Designing a minibinder against an archaeal pseudouridine synthase

The surface this binder covers is built mostly from helices and loops, with aromatic and aliphatic side chains set among lysines and arginines. It belongs to the probable tRNA pseudouridine synthase D of Nanoarchaeum equitans.

The target sequence: MRIKEKPEDFVVIEKTNFSIAEPSKYYDQFKFMGIKDNGIPGDYTIYVLKKKNLSTTQAIKIIAKQFRLSKYRISFSGEKDKKAITYQLISIYKGPKKSMFLDNLELYYIGLSDKPVKLGSHLGNYFEIKVYAESPKGFDVFPNYFDVQRFGDKRLVNHLIGKHLIKNECEEAAKILLTFVGKESKKTIKVRQLIKEYWNNIEKLKKVIPLMPKALDIEKAYLQSFIEKKDYCKAFKAIPKWILMLFIHSYQSYIFNETLKMYLKNKTKIIKIRDLLEFYFADYYENIEIPLIGYKVNAKGEIKEIIDYLLDKEGITIEMLKNKKVVGTYRKGFQKMYDLKIKKNQKWLTKFYLEKGSYATVAIRSLFLEPIDF

The starting binder, 67 residues long: MILNYDDLGFSPDDLQIFNYGDSFLVFYGNKVYLVPMSDFDLDLDPKDFEKQVINYIKTKKPIEVDF

Here is the predicted structure of the unmutated complex.
Amino acid sequence: MRIKEKPEDFVVIEKTNFSIAEPSKYYDQFKFMGIKDNGIPGDYTIYVLKKKNLSTTQAIKIIAKQFRLSKYRISFSGEKDKKAITYQLISIYKGPKKSMFLDNLELYYIGLSDKPVKLGSHLGNYFEIKVYAESPKGFDVFPNYFDVQRFGDKRLVNHLIGKHLIKNECEEAAKILLTFVGKESKKTIKVRQLIKEYWNNIEKLKKVIPLMPKALDIEKAYLQSFIEKKDYCKAFKAIPKWILMLFIHSYQSYIFNETLKMYLKNKTKIIKIRDLLEFYFADYYENIEIPLIGYKVNAKGEIKEIIDYLLDKEGITIEMLKNKKVVGTYRKGFQKMYDLKIKKNQKWLTKFYLEKGSYATVAIRSLFLEPIDF
Amino acid sequence: MILNYDDLGFSPDDLQIFNYGDSFLVFYGNKVYLVPMSDFDLDLDPKDFEKQVINYIKTKKPIEVDF
Repeated sequence: MRIKEKPEDFVVIEKTNFSIAEPSKYYDQFKFMGIKDNGIPGDYTIYVLKKKNLSTTQAIKIIAKQFRLSKYRISFSGEKDKKAITYQLISIYKGPKKSMFLDNLELYYIGLSDKPVKLGSHLGNYFEIKVYAESPKGFDVFPNYFDVQRFGDKRLVNHLIGKHLIKNECEEAAKILLTFVGKESKKTIKVRQLIKEYWNNIEKLKKVIPLMPKALDIEKAYLQSFIEKKDYCKAFKAIPKWILMLFIHSYQSYIFNETLKMYLKNKTKIIKIRDLLEFYFADYYENIEIPLIGYKVNAKGEIKEIIDYLLDKEGITIEMLKNKKVVGTYRKGFQKMYDLKIKKNQKWLTKFYLEKGSYATVAIRSLFLEPIDF
Repeated sequence: MILNYDDLGFSPDDLQIFNYGDSFLVFYGNKVYLVPMSDFDLDLDPKDFEKQVINYIKTKKPIEVDF
């Protein structure tokens, strides 16, 4: 099935309970987002950001430039998809009481608040998604899988790097980081092939450094540090901590997805859908939380048995998680497509609400039981 | 602290400053800080603001971030 062929095919509308004071003429237009008018006036100006073909971060830079103010005054609940039309709240500390209308960016001033829009404060999203598929023969419930973005959309290996980092297998982590080839430019592929050919040869690896493009800046920083220190583990200190955290979180997400697949297969007859990842779907819902693995997280019953099996198979111990300060958390195991409406007009038009912490693209796979064409 | 990376919009820059609402979440090298927005001059241009943040965190303990 095909989705997201153009931004108009993928509309995301943030759901909030944020309260404003002194509403503008635009407030009534956006009440459907759940914005309340019972707030307290203060130093924050509140806006609805409508964007197309822009990340939220890109839109914030444009707004800051146009209003001639620091981007560090602007806050939002979360990044929204770039290849989409999206609606979300933003706040500006001591921002102007005015709107902005550009080709791909519309900013509607809606009122004042004594509180900013905080990161993670949204309730969920409404989706309006056009789908080229045979029929919606599937389900309005789904296992809350992470999608391809969590694992690296070009190489799909971030979880493997994360696994080796947790196990303190630094040479293995570095080999994947530097040499695994994905959907990349010819120049990038050639650089990775040279690094693989010159593996463990410091003098030859020095010659690769000037050939590395900007897209490989993280790999370059790692490789320079390895050449200097001659230690694969110490060289990872050249990588920013938030990138190392992405690898670790990718592995937690992998174990979560595999746990759900095994759990669902044990509960009922499943349908396998495979594109860049393999997913199991069924007409099955359960209100449970499943661990994102960590040393402070516990599971019970069948979920515990599955996780213990997977970690044993992977060679991951609780001590390894503790040493890497992988605390863990819980994630909702299953999700529902609320207020689901489906109409056919050349394409399937689907409208539904998802709670935060879920992927609409996983929901669409469950609804149509077809792989996504990437 | 457990981060939802889908909400943050990370870049490869060595310094990352996220407006957490009434605080800044600051990533600098191998360290993470959560600092009150009220302690900063927000009228500075971006480069001078970033210098202010770097100088401020020199005297602060980094927070532990959950993987």

Every structure and binding outcome discussed here is computed, not measured.

1. Is mutating the binder's tyrosine 5 to isoleucine and aspartate 14 to asparagine bad news? No, good news: predicted binding rises, and this becomes the working design. In its loop, Ile5 keeps the tyrosine's contacts with target Leu246 and His249 and exchanges Met245 for Arg150. Binder residue 14 only grazes target Pro240, before and after. A compact hydrophobic side chain may suit these helices, but neither mutation is tested alone.

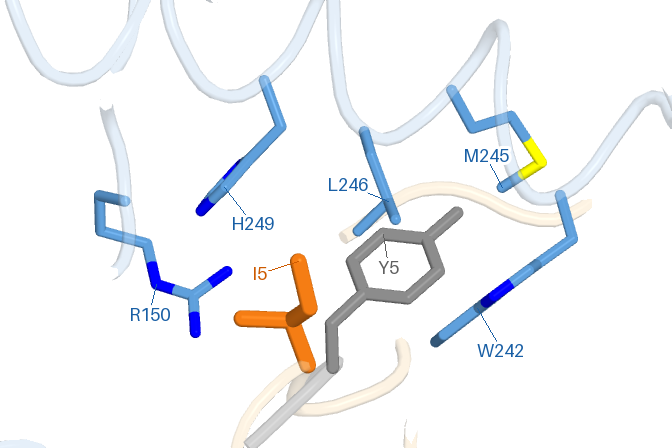
Tyrosine 5 to isoleucine, with the old side chain gray, the new one orange, and target residues including Arg150, Leu246 and His249 blue. The close-ups each come from a single predicted structure, whose polar contacts are dashed; some don't hold up in repeat predictions, and the text doesn't count them.

2. Should we consider tyrosine 20 to arginine, asparagine 30 to glycine and glutamate 64 to asparagine a downgrade? Yes, a large predicted downgrade. Arg20 gains a backbone hydrogen bond with target Leu119, but Asn64 cannot keep the salt bridge to target Lys325. The binder shifts, and its Asp6 loses the bridge to target Arg150. Those broken charge pairs may outweigh the gain.

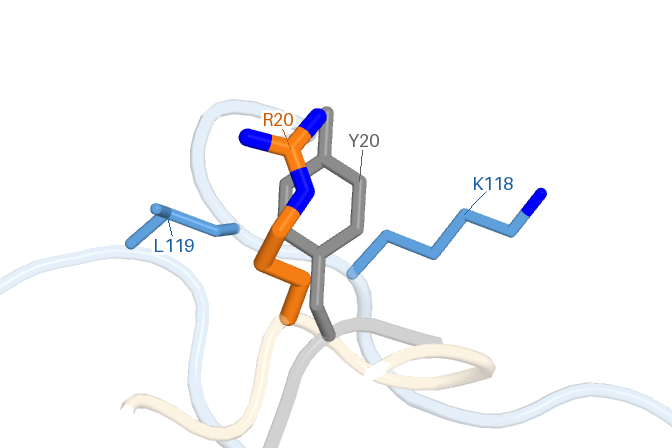
Tyrosine 20 to arginine beside target Lys118 and Leu119.

3. Were aspartate 6, phenylalanine 27 and phenylalanine 67 all mutated to isoleucine, how would the binder fare? Likely far worse than the working design. Ile6 cannot make the aspartate's bonds to target Arg150 and Tyr359. The two rings, in a strand and at the tail, together reach target Trp242, Met245, Leu246 and His249; their replacements keep only Trp242, and the binder moves. Both kinds of loss could contribute.

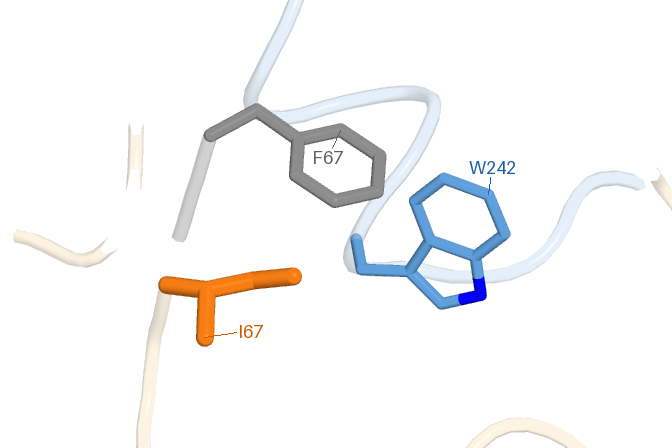
Phenylalanine 67 to isoleucine near target Trp242, with the old binder laid onto the new pose.

4. In the model, do aspartate 6 to tyrosine, asparagine 19 to methionine and phenylalanine 27 to arginine tighten or loosen the complex? They loosen it greatly. No reliable placement emerges, so the new contacts are unknown. Plausible costs include the salt bridge to target Arg150 and the hydrogen bonds from binder Asn19 to target Tyr72, Ile74 and Ser75.

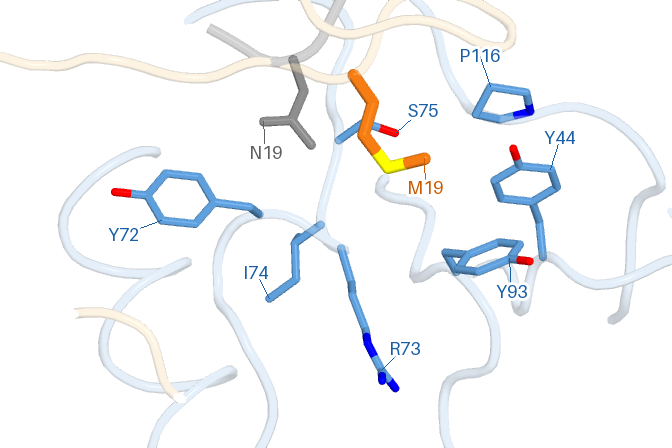
Asparagine 19 to methionine with target Tyr72, Ile74 and Ser75.

5. What happens to binding with isoleucine 5 to leucine, asparagine 19 to arginine and asparagine 30 to glutamine? It is predicted to fall. Leu5 keeps the same partners, and Gln30 gains hydrogen bonds to the target backbone. In the first strand, however, Arg19 loses the bonds to the backbone of target Tyr72 and Ile74, suggesting that a short amide fits better there.

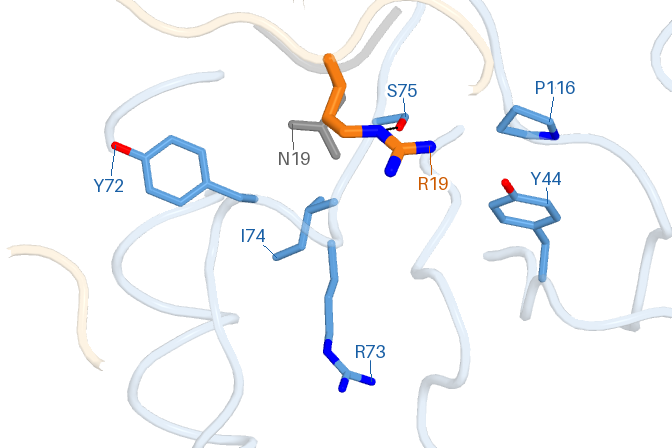
Asparagine 19 to arginine beside target Tyr72, Ile74 and Ser75.

6. Do asparagine 19 to arginine, tyrosine 20 to phenylalanine and aspartate 22 to tryptophan spell trouble? Yes, predicted binding suffers badly. The binder cannot be placed with confidence, so contacts offer no explanation, though Arg19 is again a suspect.

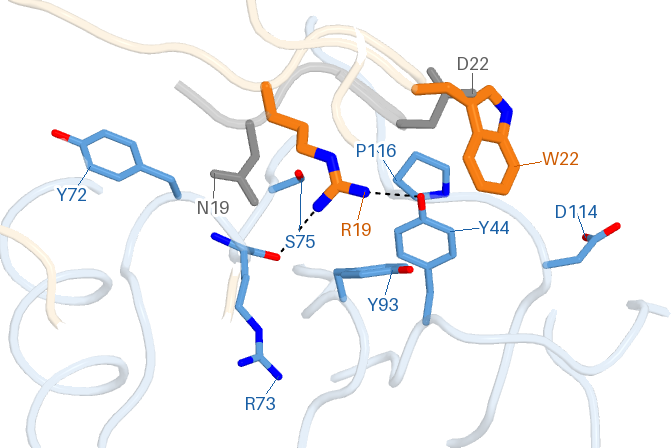
Asparagine 19 to arginine and aspartate 22 to tryptophan, with target Tyr72, Ser75 and Pro116.

7. Is the variant with asparagine 19 to histidine and lysine 47 to aspartate a step down? Yes, the model ranks it lower. His19 still bonds to the backbone of target Tyr72 but loses the hydrogen bonds to Ile74 and Ser75, which may explain the decline. Residue 47, in the binder's helix, has no lasting target contact in either form.

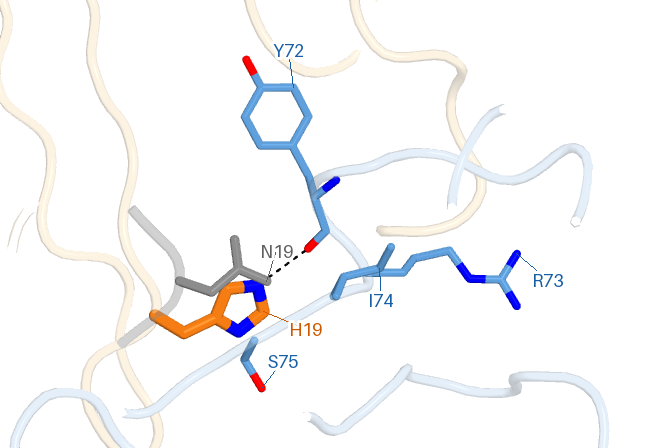
Asparagine 19 to histidine along target Tyr72 through Ser75.

8. How would the binder do with aspartate 6 to phenylalanine, glutamate 50 to arginine and valine 65 to leucine? Likely much worse than the working design. Arg50 still bonds to target Tyr72, and Leu65 still rests against target Met245. But Phe6 finds no steady partner and the pose changes, again suggesting that target Arg150 needs an opposing charge.

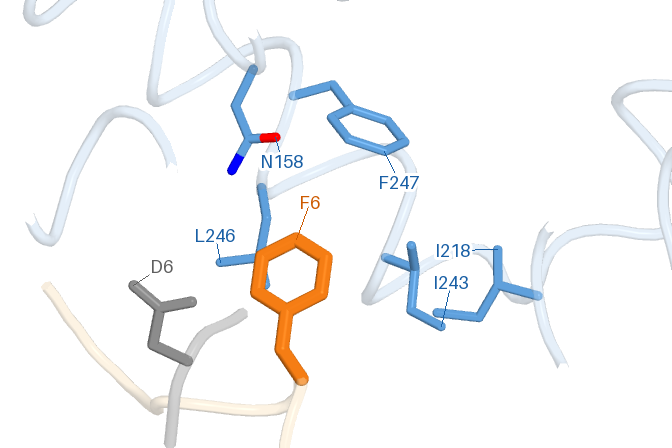
Aspartate 6 to phenylalanine with target Ile243, Leu246 and Phe247, the old binder overlaid on the new pose.

9. Do tyrosine 20 to valine, asparagine 30 to glutamine and proline 46 to aspartate tighten or loosen the modelled complex? They tighten it, and all three join the working design. Val20 adds a backbone hydrogen bond with target Leu119. Where Asn30 merely brushes target Lys241, the longer Gln30 bonds to the backbone of target Lys237 and Ile239. In the helix, Asp46 replaces a scarcely engaged proline, bonding to target Ser70 and leaning on Tyr72. These added polar contacts may share the credit.

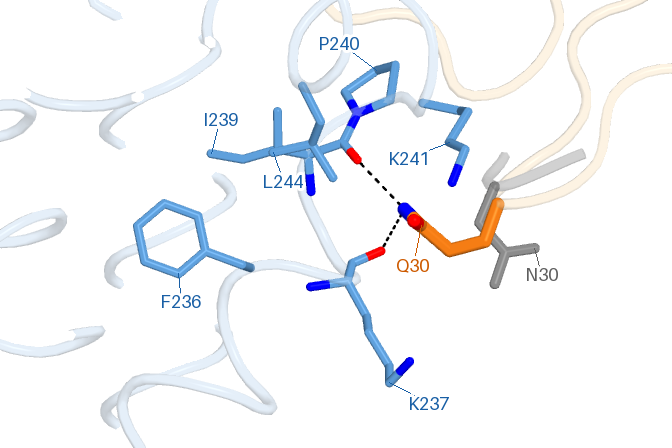
Asparagine 30 to glutamine beside target Lys237, Ile239 and Lys241.

10. Where does binding go with aspartate 13 to valine and aspartate 46 to glutamine? Down, the model predicts. Val13 gains a hydrogen bond through its backbone to target Trp242, but Gln46 loses target Ser70 and hardly meets Tyr72. The shorter carboxylate is probably the better partner for that serine.

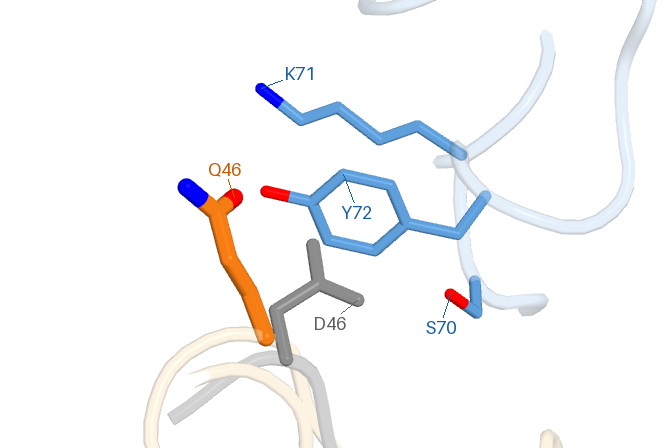
Aspartate 46 to glutamine near target Ser70, Lys71 and Tyr72.

11. Are asparagine 19 to histidine, valine 20 to tyrosine and phenylalanine 67 to isoleucine bad news? Yes, predicted binding drops sharply. His19 still bonds to the target backbone, but Tyr20 loses the bond with target Leu119. Binder Phe67, by now nestled among target Leu165, Leu244, Ile248 and Lys324, gives way to an isoleucine touching only Met245. The smaller side chain may be unable to anchor the tail.

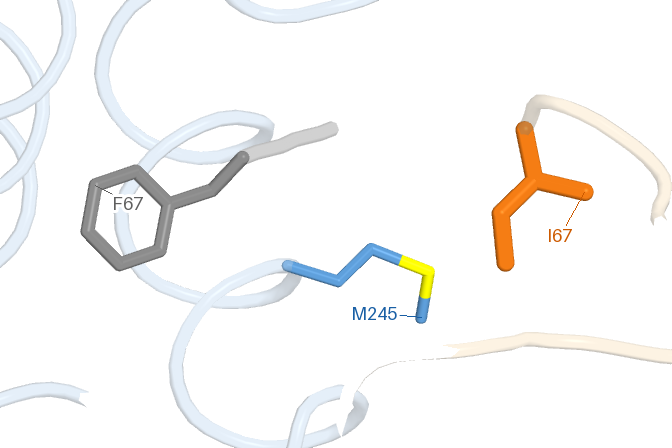
Phenylalanine 67 to isoleucine near target Met245, with the old binder superimposed on the new pose.

12. Should asparagine 4 to aspartate, serine 11 to threonine and proline 12 to glycine count as a downgrade? No, the prediction is essentially a lateral move, and the working design stays. Asp4 gains a salt bridge to target Arg150 and the Thr11 backbone bonds to target Trp242, while Gly12 gives up the proline's contact with target Ile218. Gains and losses may cancel.

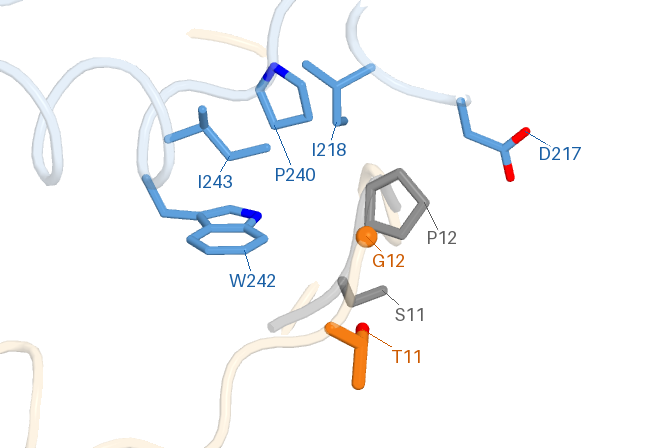
Proline 12 to glycine and serine 11 to threonine, near target Ile218, Pro240 and Trp242.

13. Were glutamine 16 and glutamine 30 both mutated to asparagine, how would the variant fare? Likely on par with the working design, which is kept. Asn16 nearly loses target Trp242, and Asn30 no longer bonds to target Lys237 and Ile239. The contacts do not explain this tolerance, but neither glutamine appears essential.

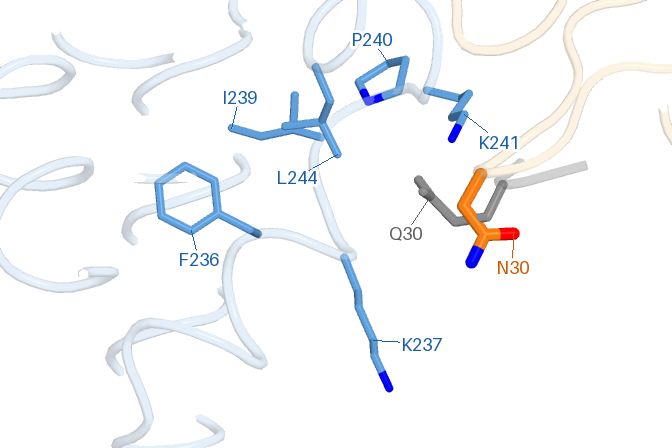
Glutamine 30 to asparagine with target Lys237, Ile239 and Lys241.

14. Is the modelled complex tighter or looser with glycine 9 to isoleucine, aspartate 22 to arginine and phenylalanine 49 to tyrosine? Far looser. Ile9 settles against target Glu79, and Tyr49 keeps the contact with target Tyr72. Arg22 trades the salt bridge with target Lys118 for contacts with Asp114 and Pro116. The charge reversal may be costly, as may losing a flexible loop glycine.

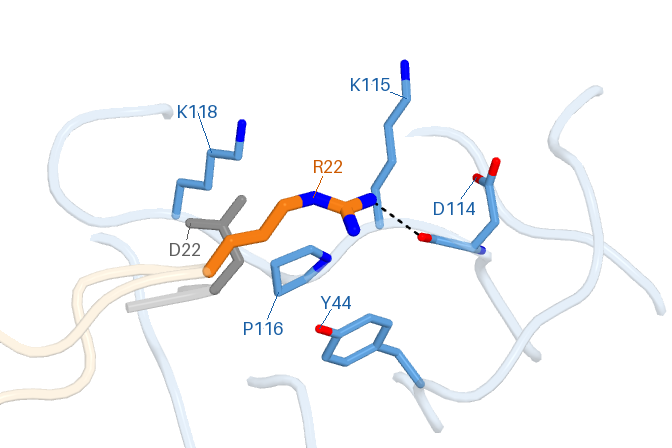
Aspartate 22 to arginine near target Asp114, Pro116 and Lys118.

The best design overall is variant 9, which carries Ile5, Asn14, Val20, Gln30 and Asp46. It is predicted to bind far better than the start, with a confidently modelled interface.

Its sequence: MILNIDDLGFSPDNLQIFNVGDSFLVFYGQKVYLVPMSDFDLDLDDKDFEKQVINYIKTKKPIEVDF

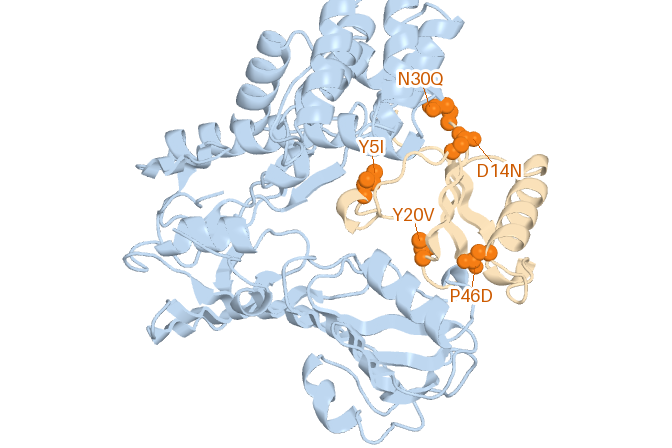
The final complex, with the target pale blue, the binder pale orange, and side chains that differ from the start as orange spheres.

What, then, does this target want? The predictions favor aspartates at binder positions 6, 22 and 46, facing target Arg150, Lys118 and Ser70, and asparagine at 19 against the target backbone at Tyr72. They favor compact hydrophobic residues at 5 and 20, on target Leu246 and Leu119, and phenylalanines at 27 and 67 against the target's helices. Binder positions 4, 11, 12, 16 and 30 appear more forgiving. Variants that replace Asp6 or Asn19, shrink Phe67 or reverse the charge at 22 all fare worse in the models, so those mutations are best avoided, although each is tested only alongside others.